Side-chain replacements in a nanobody against a bacterial helix-turn-helix protein

The target is a bacterial helix-turn-helix conjugative transposon-like domain-containing protein.

Target sequence: MAKDYGYPAYEKIVNASNGNEQAIKEILRFYDGYISKLCLRPFYHENGKVSMRIDEELKGEVQTELMKAMLKFEPKVK

Starting nanobody (VHH), numbered sequentially along the chain: QVQLQESGGGLVQAGGSLRLSCAASGSISSLNSVGWYRQAPGKEREFVAAILKFGLTLARDSVKGRFTISRDNAKNTVYLQMNSLKPEDTAVYYCAAFRPREYDDYDYWGQGTQVTVSS

Backbone model:
Amino acid sequence: MAKDYGYPAYEKIVNASNGNEQAIKEILRFYDGYISKLCLRPFYHENGKVSMRIDEELKGEVQTELMKAMLKFEPKVK
Amino acid sequence: QVQLQESGGGLVQAGGSLRLSCAASGSISSLNSVGWYRQAPGKEREFVAAILKFGLTLARDSVKGRFTISRDNAKNTVYLQMNSLKPEDTAVYYCAAFRPREYDDYDYWGQGTQVTVSS
Repeated sequence: MAKDYGYPAYEKIVNASNGNEQAIKEILRFYDGYISKLCLRPFYHENGKVSMRIDEELKGEVQTELMKAMLKFEPKVK
Repeated sequence: QVQLQESGGGLVQAGGSLRLSCAASGSISSLNSVGWYRQAPGKEREFVAAILKFGLTLARDSVKGRFTISRDNAKNTVYLQMNSLKPEDTAVYYCAAFRPREYDDYDYWGQGTQVTVSS
């Protein structure tokens, strides 16, 4: 149970939008749990049991989409 | 507790547009993400699009270019603008809010709104 004291600060999003690799990595790490949850798929066993597994292809797709969104972010008031 | 209510569904001709709304009865600004899912009859529910803090957005490749997600914090509402609709988009659309800090899905799902696209 790691303490996540919120979401990425605005300044970190700005740094990521400028291509700062550390900021990009930190935002990806912050959202890793959420993205993994989006990518869970049920695996149905023959005996009726269900286990949850991460769809790694989908996870890669969503991570790439997040990186693109960070780079396209426009930090302005108006 | 956050309660979510979808609206804006209905019957539309192929090629048409609909805008879905997801209104929150609690503080939507405290949520890390709000997303849309859809489920067609006999199919598994699938992720469609989500909007994160600061307006960062995610969308499945199958809907990019046709669907746009946005948020109006003043109205406490998330929108899904659906353009160039196809019969394959027919489904019940759900909005959901997540709190990644907790990792449990204690956040609320809406009741769903039917979207039907006729040819």

All structures and binding outcomes described here come from computation, not from measurement.

1. The first candidate carries F54I in the binder's CDR2 loop, and predicted binding is weaker. In the starting design, the phenylalanine ring lies among target residues Y7, A9, Y10, I13 and F73. With isoleucine, the nanobody cannot be placed reliably on the target. The smaller side chain may cover this largely hydrophobic patch less well in the present sequence context. The starting design remains the baseline.

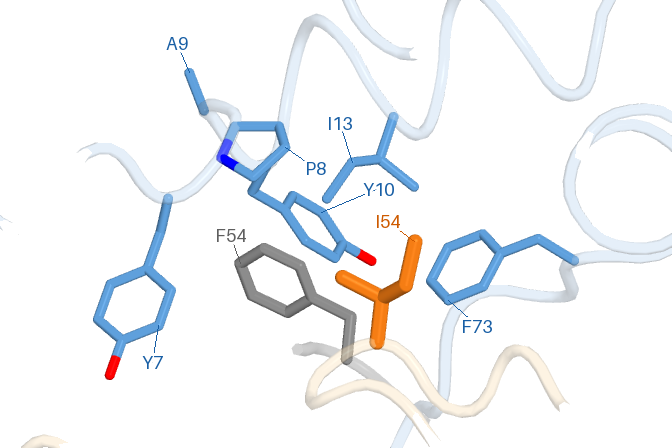
F54I beside target Y7, A9, Y10, I13 and F73, with the old side chain in gray, the new one in orange and target residues in blue. In every panel, a dashed line is a polar contact in that particular model; a bond that most other predictions lack is treated as absent in the text.

2. Replacement L58H, also in CDR2, is disfavored by the calculation. The leucine rests against V62, E65 and L66 on a target helix, whereas the histidine candidate has no dependable binding geometry. A rigid, polar ring is probably a poor partner for the aliphatic side chains of V62 and L66. Leucine stays.

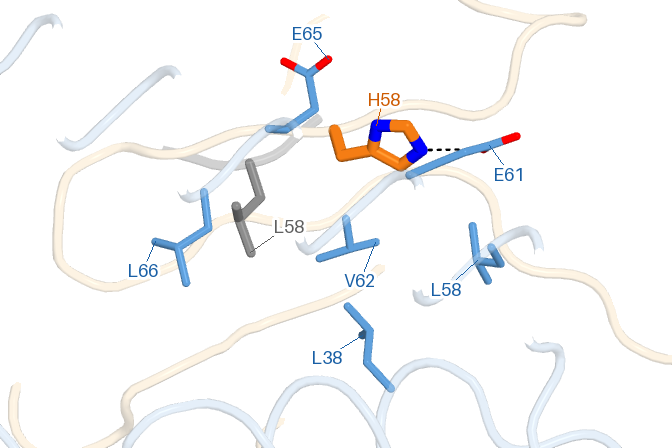
Binder replacement L58H with target residues including V62, E65 and L66.

3. With F98D in CDR3, the modelled interface improves. Phenylalanine contacts target Y34; aspartate preserves that contact and adds a salt bridge to target K37. Elsewhere, binder N32 and P100 come to rest against target Y7. Pairing a carboxylate with the nearby lysine is a likely source of the gain, and this candidate becomes the baseline.

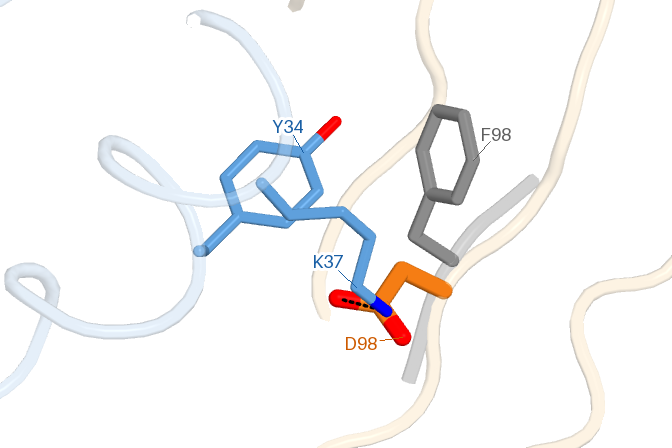
F98D next to target Y34 and K37.

4. Introducing G35R in CDR1 makes predicted binding far weaker. The glycine only grazes target Y34, and with arginine no trustworthy complex emerges. Glycine may leave room for the target helix to approach, room that a long, charged side chain would take up. The baseline is unchanged.

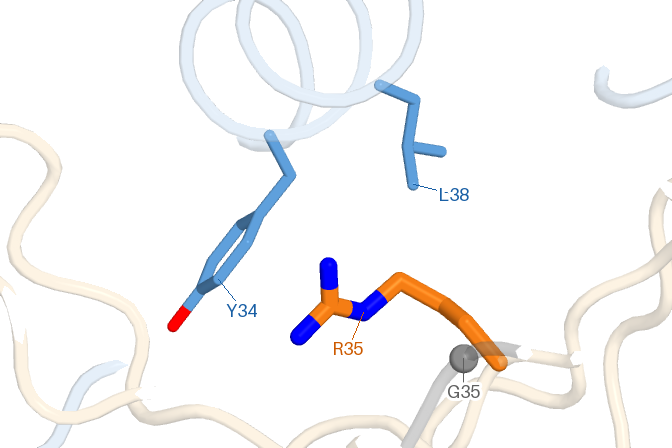
G35R with target Y34 and L38.

5. This candidate combines N32D in CDR1 with D107L in CDR3, and the modelled interface deteriorates. Binder N32 lies against target Y7 and hydrogen-bonds to Y31, while aspartate merely brushes Y7, F30 and Y31. Leucine at 107 touches target K37 but cannot form the salt bridge that D107 makes with it. Binder F54 also loses touch with target A9, and binder P100 with Y7. Either lost polar interaction could matter, but their effects cannot be separated. Neither replacement is kept.

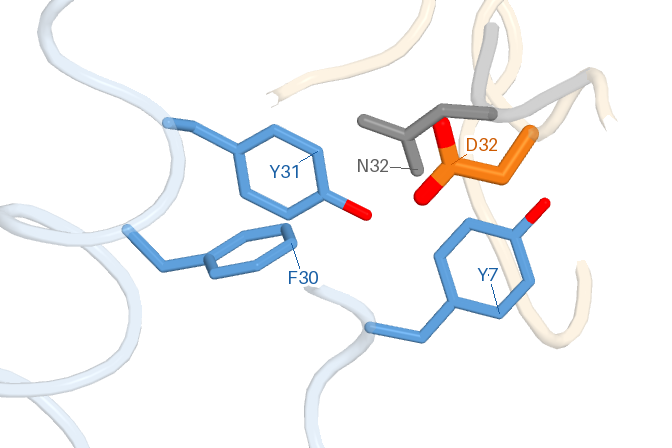
N32D with target Y7, F30 and Y31.

6. Replacement S33D in CDR1 gives stronger predicted binding. Serine contacts target Y34. Aspartate retains this contact, reaches target Y7 and Y31, and hydrogen-bonds to both. Tyrosine hydroxyls are good donors for a carboxylate, which probably explains why a short acidic side chain suits this aromatic site. S33D joins F98D in the baseline.

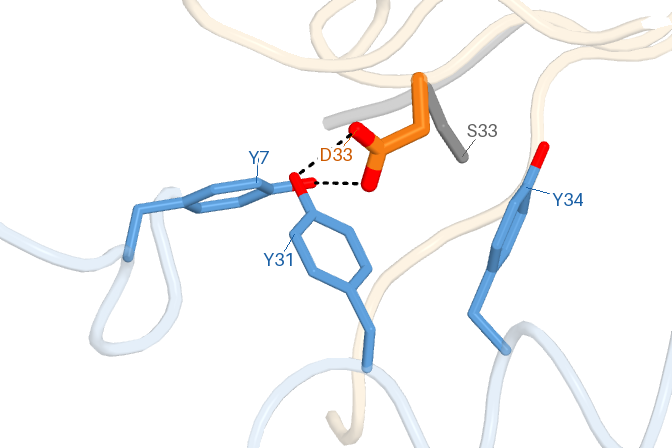
S33D among target Y7, Y31 and Y34.

7. The CDR3 pair D98K and D107S is disfavored by the calculation. In the baseline, both aspartates form salt bridges with target K37. Lysine at 98 keeps only the contact with target Y34, and serine at 107 makes no lasting contact. The salt bridge from binder R60 to target E61 also disappears. Removing the acidic partners of K37 while placing a positive charge nearby plausibly accounts for the result, although neither replacement is tested alone. Both aspartates stay.

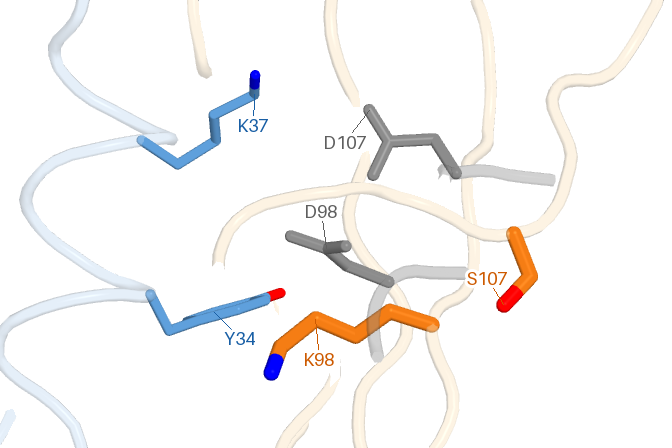
D98K and D107S with target Y34 and K37.

8. When K53R in CDR2 is combined with R101S in CDR3, predicted binding is weaker. Arginine at 53 keeps the lysine's contact with target Y7 and adds a salt bridge to target D4. Serine at 101, however, gives up the contact that R101 makes with target Y5. A new salt bridge therefore does not guarantee a better candidate, and the contacts do not establish which replacement is responsible. The pair is set aside.

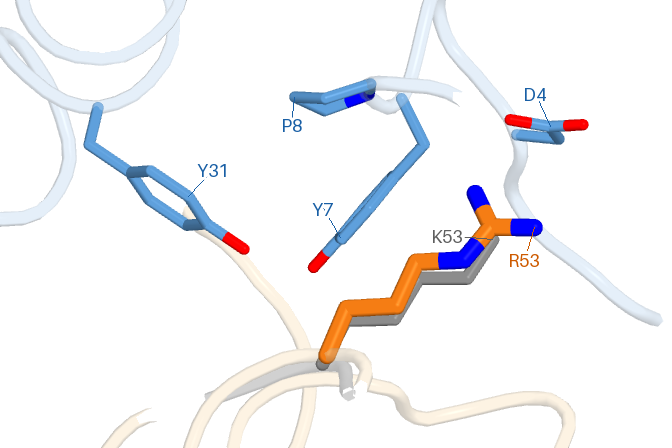
K53R with target D4, Y7, P8 and Y31.

9. Replacement E102Q in CDR3 leaves predicted binding about the same. Glutamate has only a glancing contact with target Y5, and glutamine has no persistent partner on the target. The charge at this peripheral position seems to contribute little. The baseline retains E102.

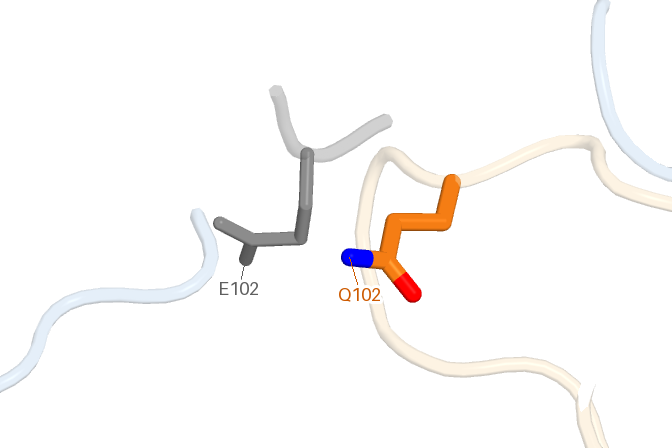
E102Q, with the old binder superimposed on the new pose and no target residue near enough to draw.

10. The calculation is essentially indifferent to R101D, a charge reversal in CDR3. Arginine leans against target Y5, whereas aspartate scarcely reaches it. This suggests that neither the Y5 contact nor the positive charge is important here. The replacement is not carried forward.

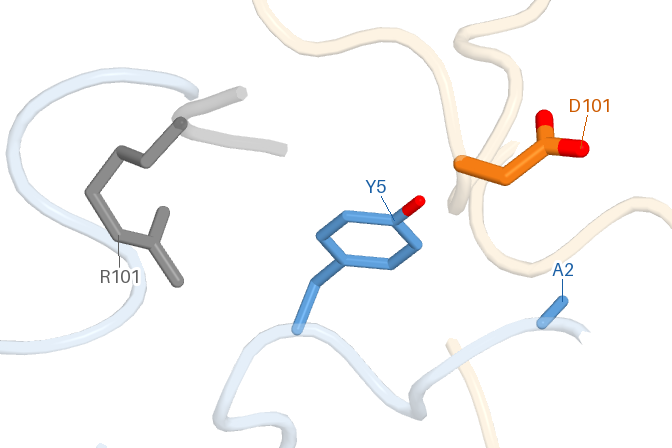
R101D with target A2 and Y5, the old binder superimposed on the new pose.

11. With D33M in CDR1, the modelled interface deteriorates. Methionine contacts target Y34 and L38 but forfeits the aspartate's hydrogen bonds to Y7 and Y31, and the nanobody shifts. Binder N32 leaves target Y7 for F30 and gains a backbone hydrogen bond with Y31 and a hydrogen bond with Y34. Binder L52 parts from target Y34, and binder R101 from Y5. The new contacts apparently do not make up for a carboxylate held by the tyrosines, so D33 stays.

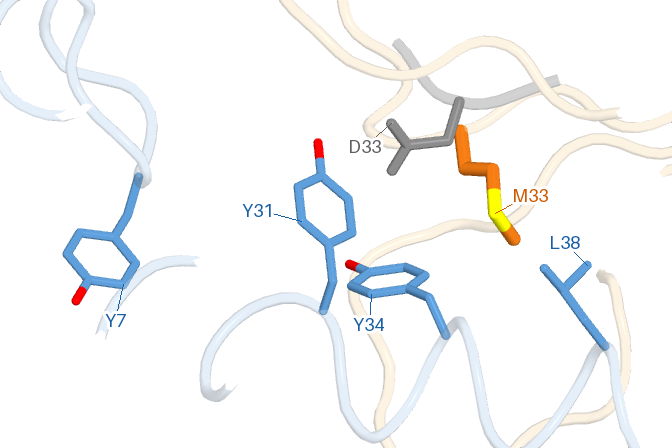
D33M with target Y7, Y31, Y34 and L38.

12. The next candidate carries L56I in CDR2 and is disfavored by the calculation. Leucine spans target A69, M70 and F73, but its isomer reaches only F73, and binder F54 loses its contact with target A9. Since both side chains are hydrophobic, shape is the likely cause: isoleucine branches nearer the backbone and puts less bulk at its tip. The baseline keeps L56.

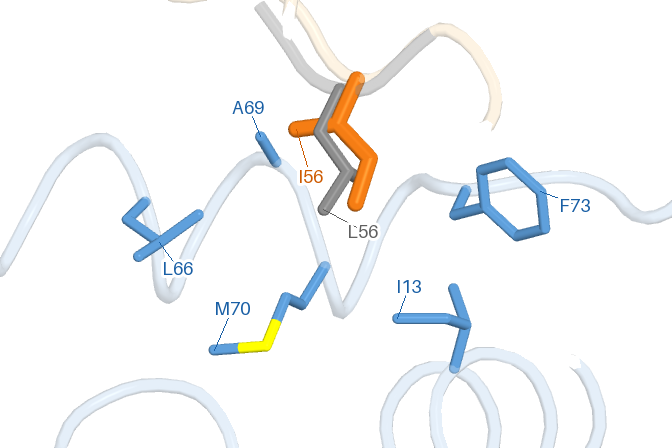
L56I with target residues including A69, M70 and F73.

13. Combining F54I in CDR2 with P100R in CDR3 makes predicted binding stronger. Phenylalanine contacts target A9, Y10, I13 and F73, while isoleucine settles against P8, I13 and Y31. Arginine at 100 loses the proline's contact with target Y7 and finds no stable partner, and binder D107 now lies against target K37.

F54I alone is disfavored in candidate 1, so its effect appears to depend on context. Removing the proline may let CDR3 adjust, or the aspartates now at 33 and 98 may support a position that suits isoleucine. No candidate isolates P100R, so the gain belongs to the pair, and both enter the baseline.

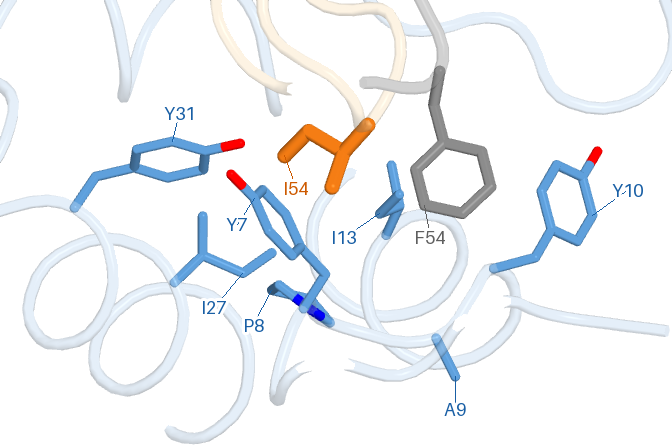
F54I with target residues including P8, A9, Y10, I13 and Y31.

14. After replacement L52W in CDR2, the modelled interface deteriorates sharply. Leucine fits against target Y31 and Y34, but the tryptophan candidate cannot be positioned with any certainty. The indole ring is probably too large for the space beside these tyrosines. L52 is retained.

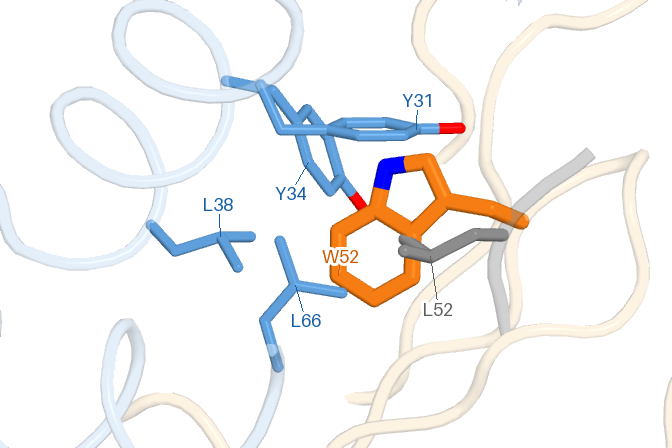
L52W superimposed on the earlier design's pose, with target Y31, Y34, L38 and L66.

15. Placing tryptophan at the adjacent CDR2 position, K53W, weakens predicted binding. Both lysine and tryptophan lie against target Y7, so the contacts do not explain the difference. The baseline keeps its lysine.

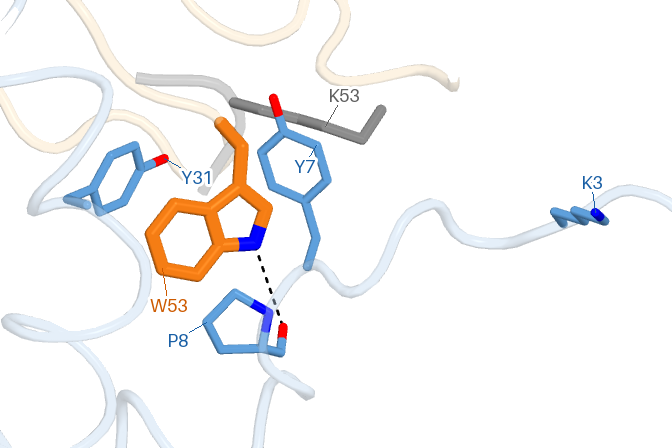
K53W with target K3, Y7, P8 and Y31.

16. Replacement L52V in CDR2 is strongly disfavored by the calculation. Valine still touches target Y31 but falls short of Y34. The losses extend further: binder I54 separates from target P8 and Y31, and binder R60 loses its salt bridge to target E61. Together with L52W, this suggests a site closely matched to leucine in size, whose filling helps to seat other parts of the interface. Leucine stays.

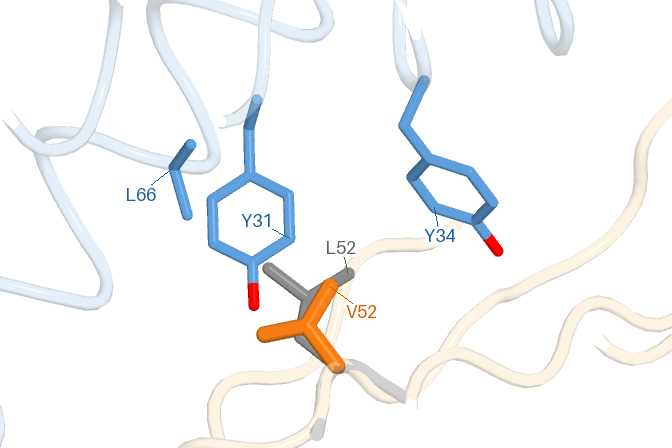
L52V with target Y31, Y34 and L66.

17. With L56T in CDR2, predicted binding is much weaker. Leucine covers target A69, M70 and F73, whereas threonine yields no credible arrangement of the complex. Threonine shares the early branching of isoleucine and is also shorter and polar, which may explain the heavier penalty on this nonpolar surface. The baseline is unchanged.

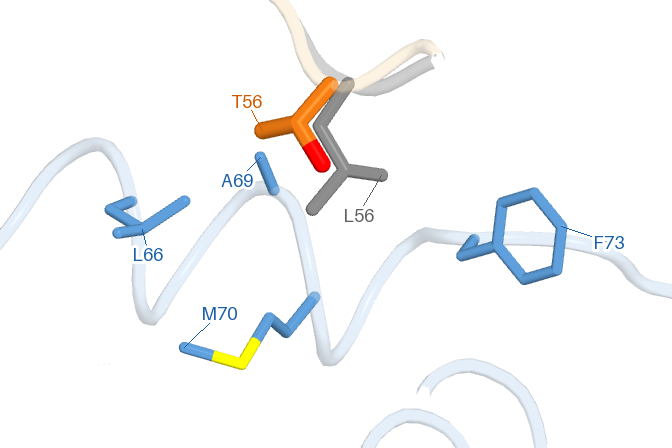
L56T superimposed on the earlier design's pose, with target L66, A69, M70 and F73.

The best design overall is candidate 13, which carries S33D, F54I, F98D and P100R. The calculation favors it over the starting design by a wide margin, although confidence in its predicted interface is moderate.

Final sequence: QVQLQESGGGLVQAGGSLRLSCAASGSISSLNDVGWYRQAPGKEREFVAAILKIGLTLARDSVKGRFTISRDNAKNTVYLQMNSLKPEDTAVYYCAADRRREYDDYDYWGQGTQVTVSS

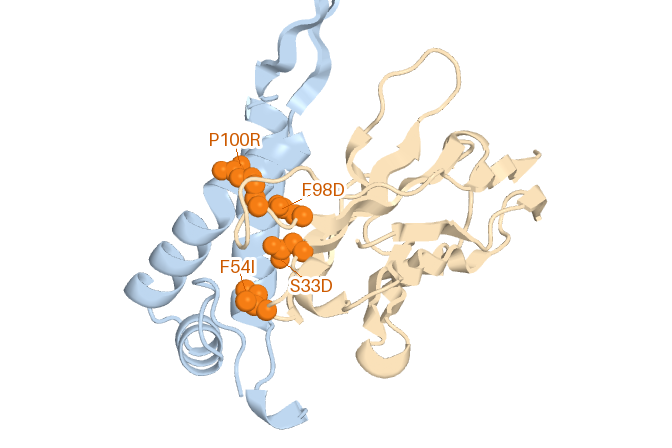
The whole final complex, with the target in pale blue, the binder in pale orange and the side chains that differ from the start as orange spheres.

For this target, the predictions favor a hydrophobic CDR2 with closely fitted side chains. Leucine is preferred at binder position 52 against target Y31 and Y34, at 56 against A69, M70 and F73, and at 58 against E65 and L66. Binder position 54 holds a hydrophobic residue near target I13, with isoleucine favored only in the company of the other retained replacements.

Around this core, the predictions favor short acidic side chains: binder D33 hydrogen-bonded to target Y7 and Y31, and binder D98 paired with target K37. Binder D107 also pairs with K37, though it is never varied alone. The framework adds modelled contacts that no candidate tests directly. Binder Y37 and F47 meet target L38, and binder E44, R60 and K64 form salt bridges with target R41, E61 and E65, respectively.

Binder positions 101 and 102 tolerate the single replacements tried, while nothing tried improves on lysine at 53. The changes to avoid, according to the predictions, are a large charged residue in place of G35, a larger or smaller side chain at 52, β-branched residues at 56, histidine at 58, and removal of the carboxylates that face the target's tyrosines and K37.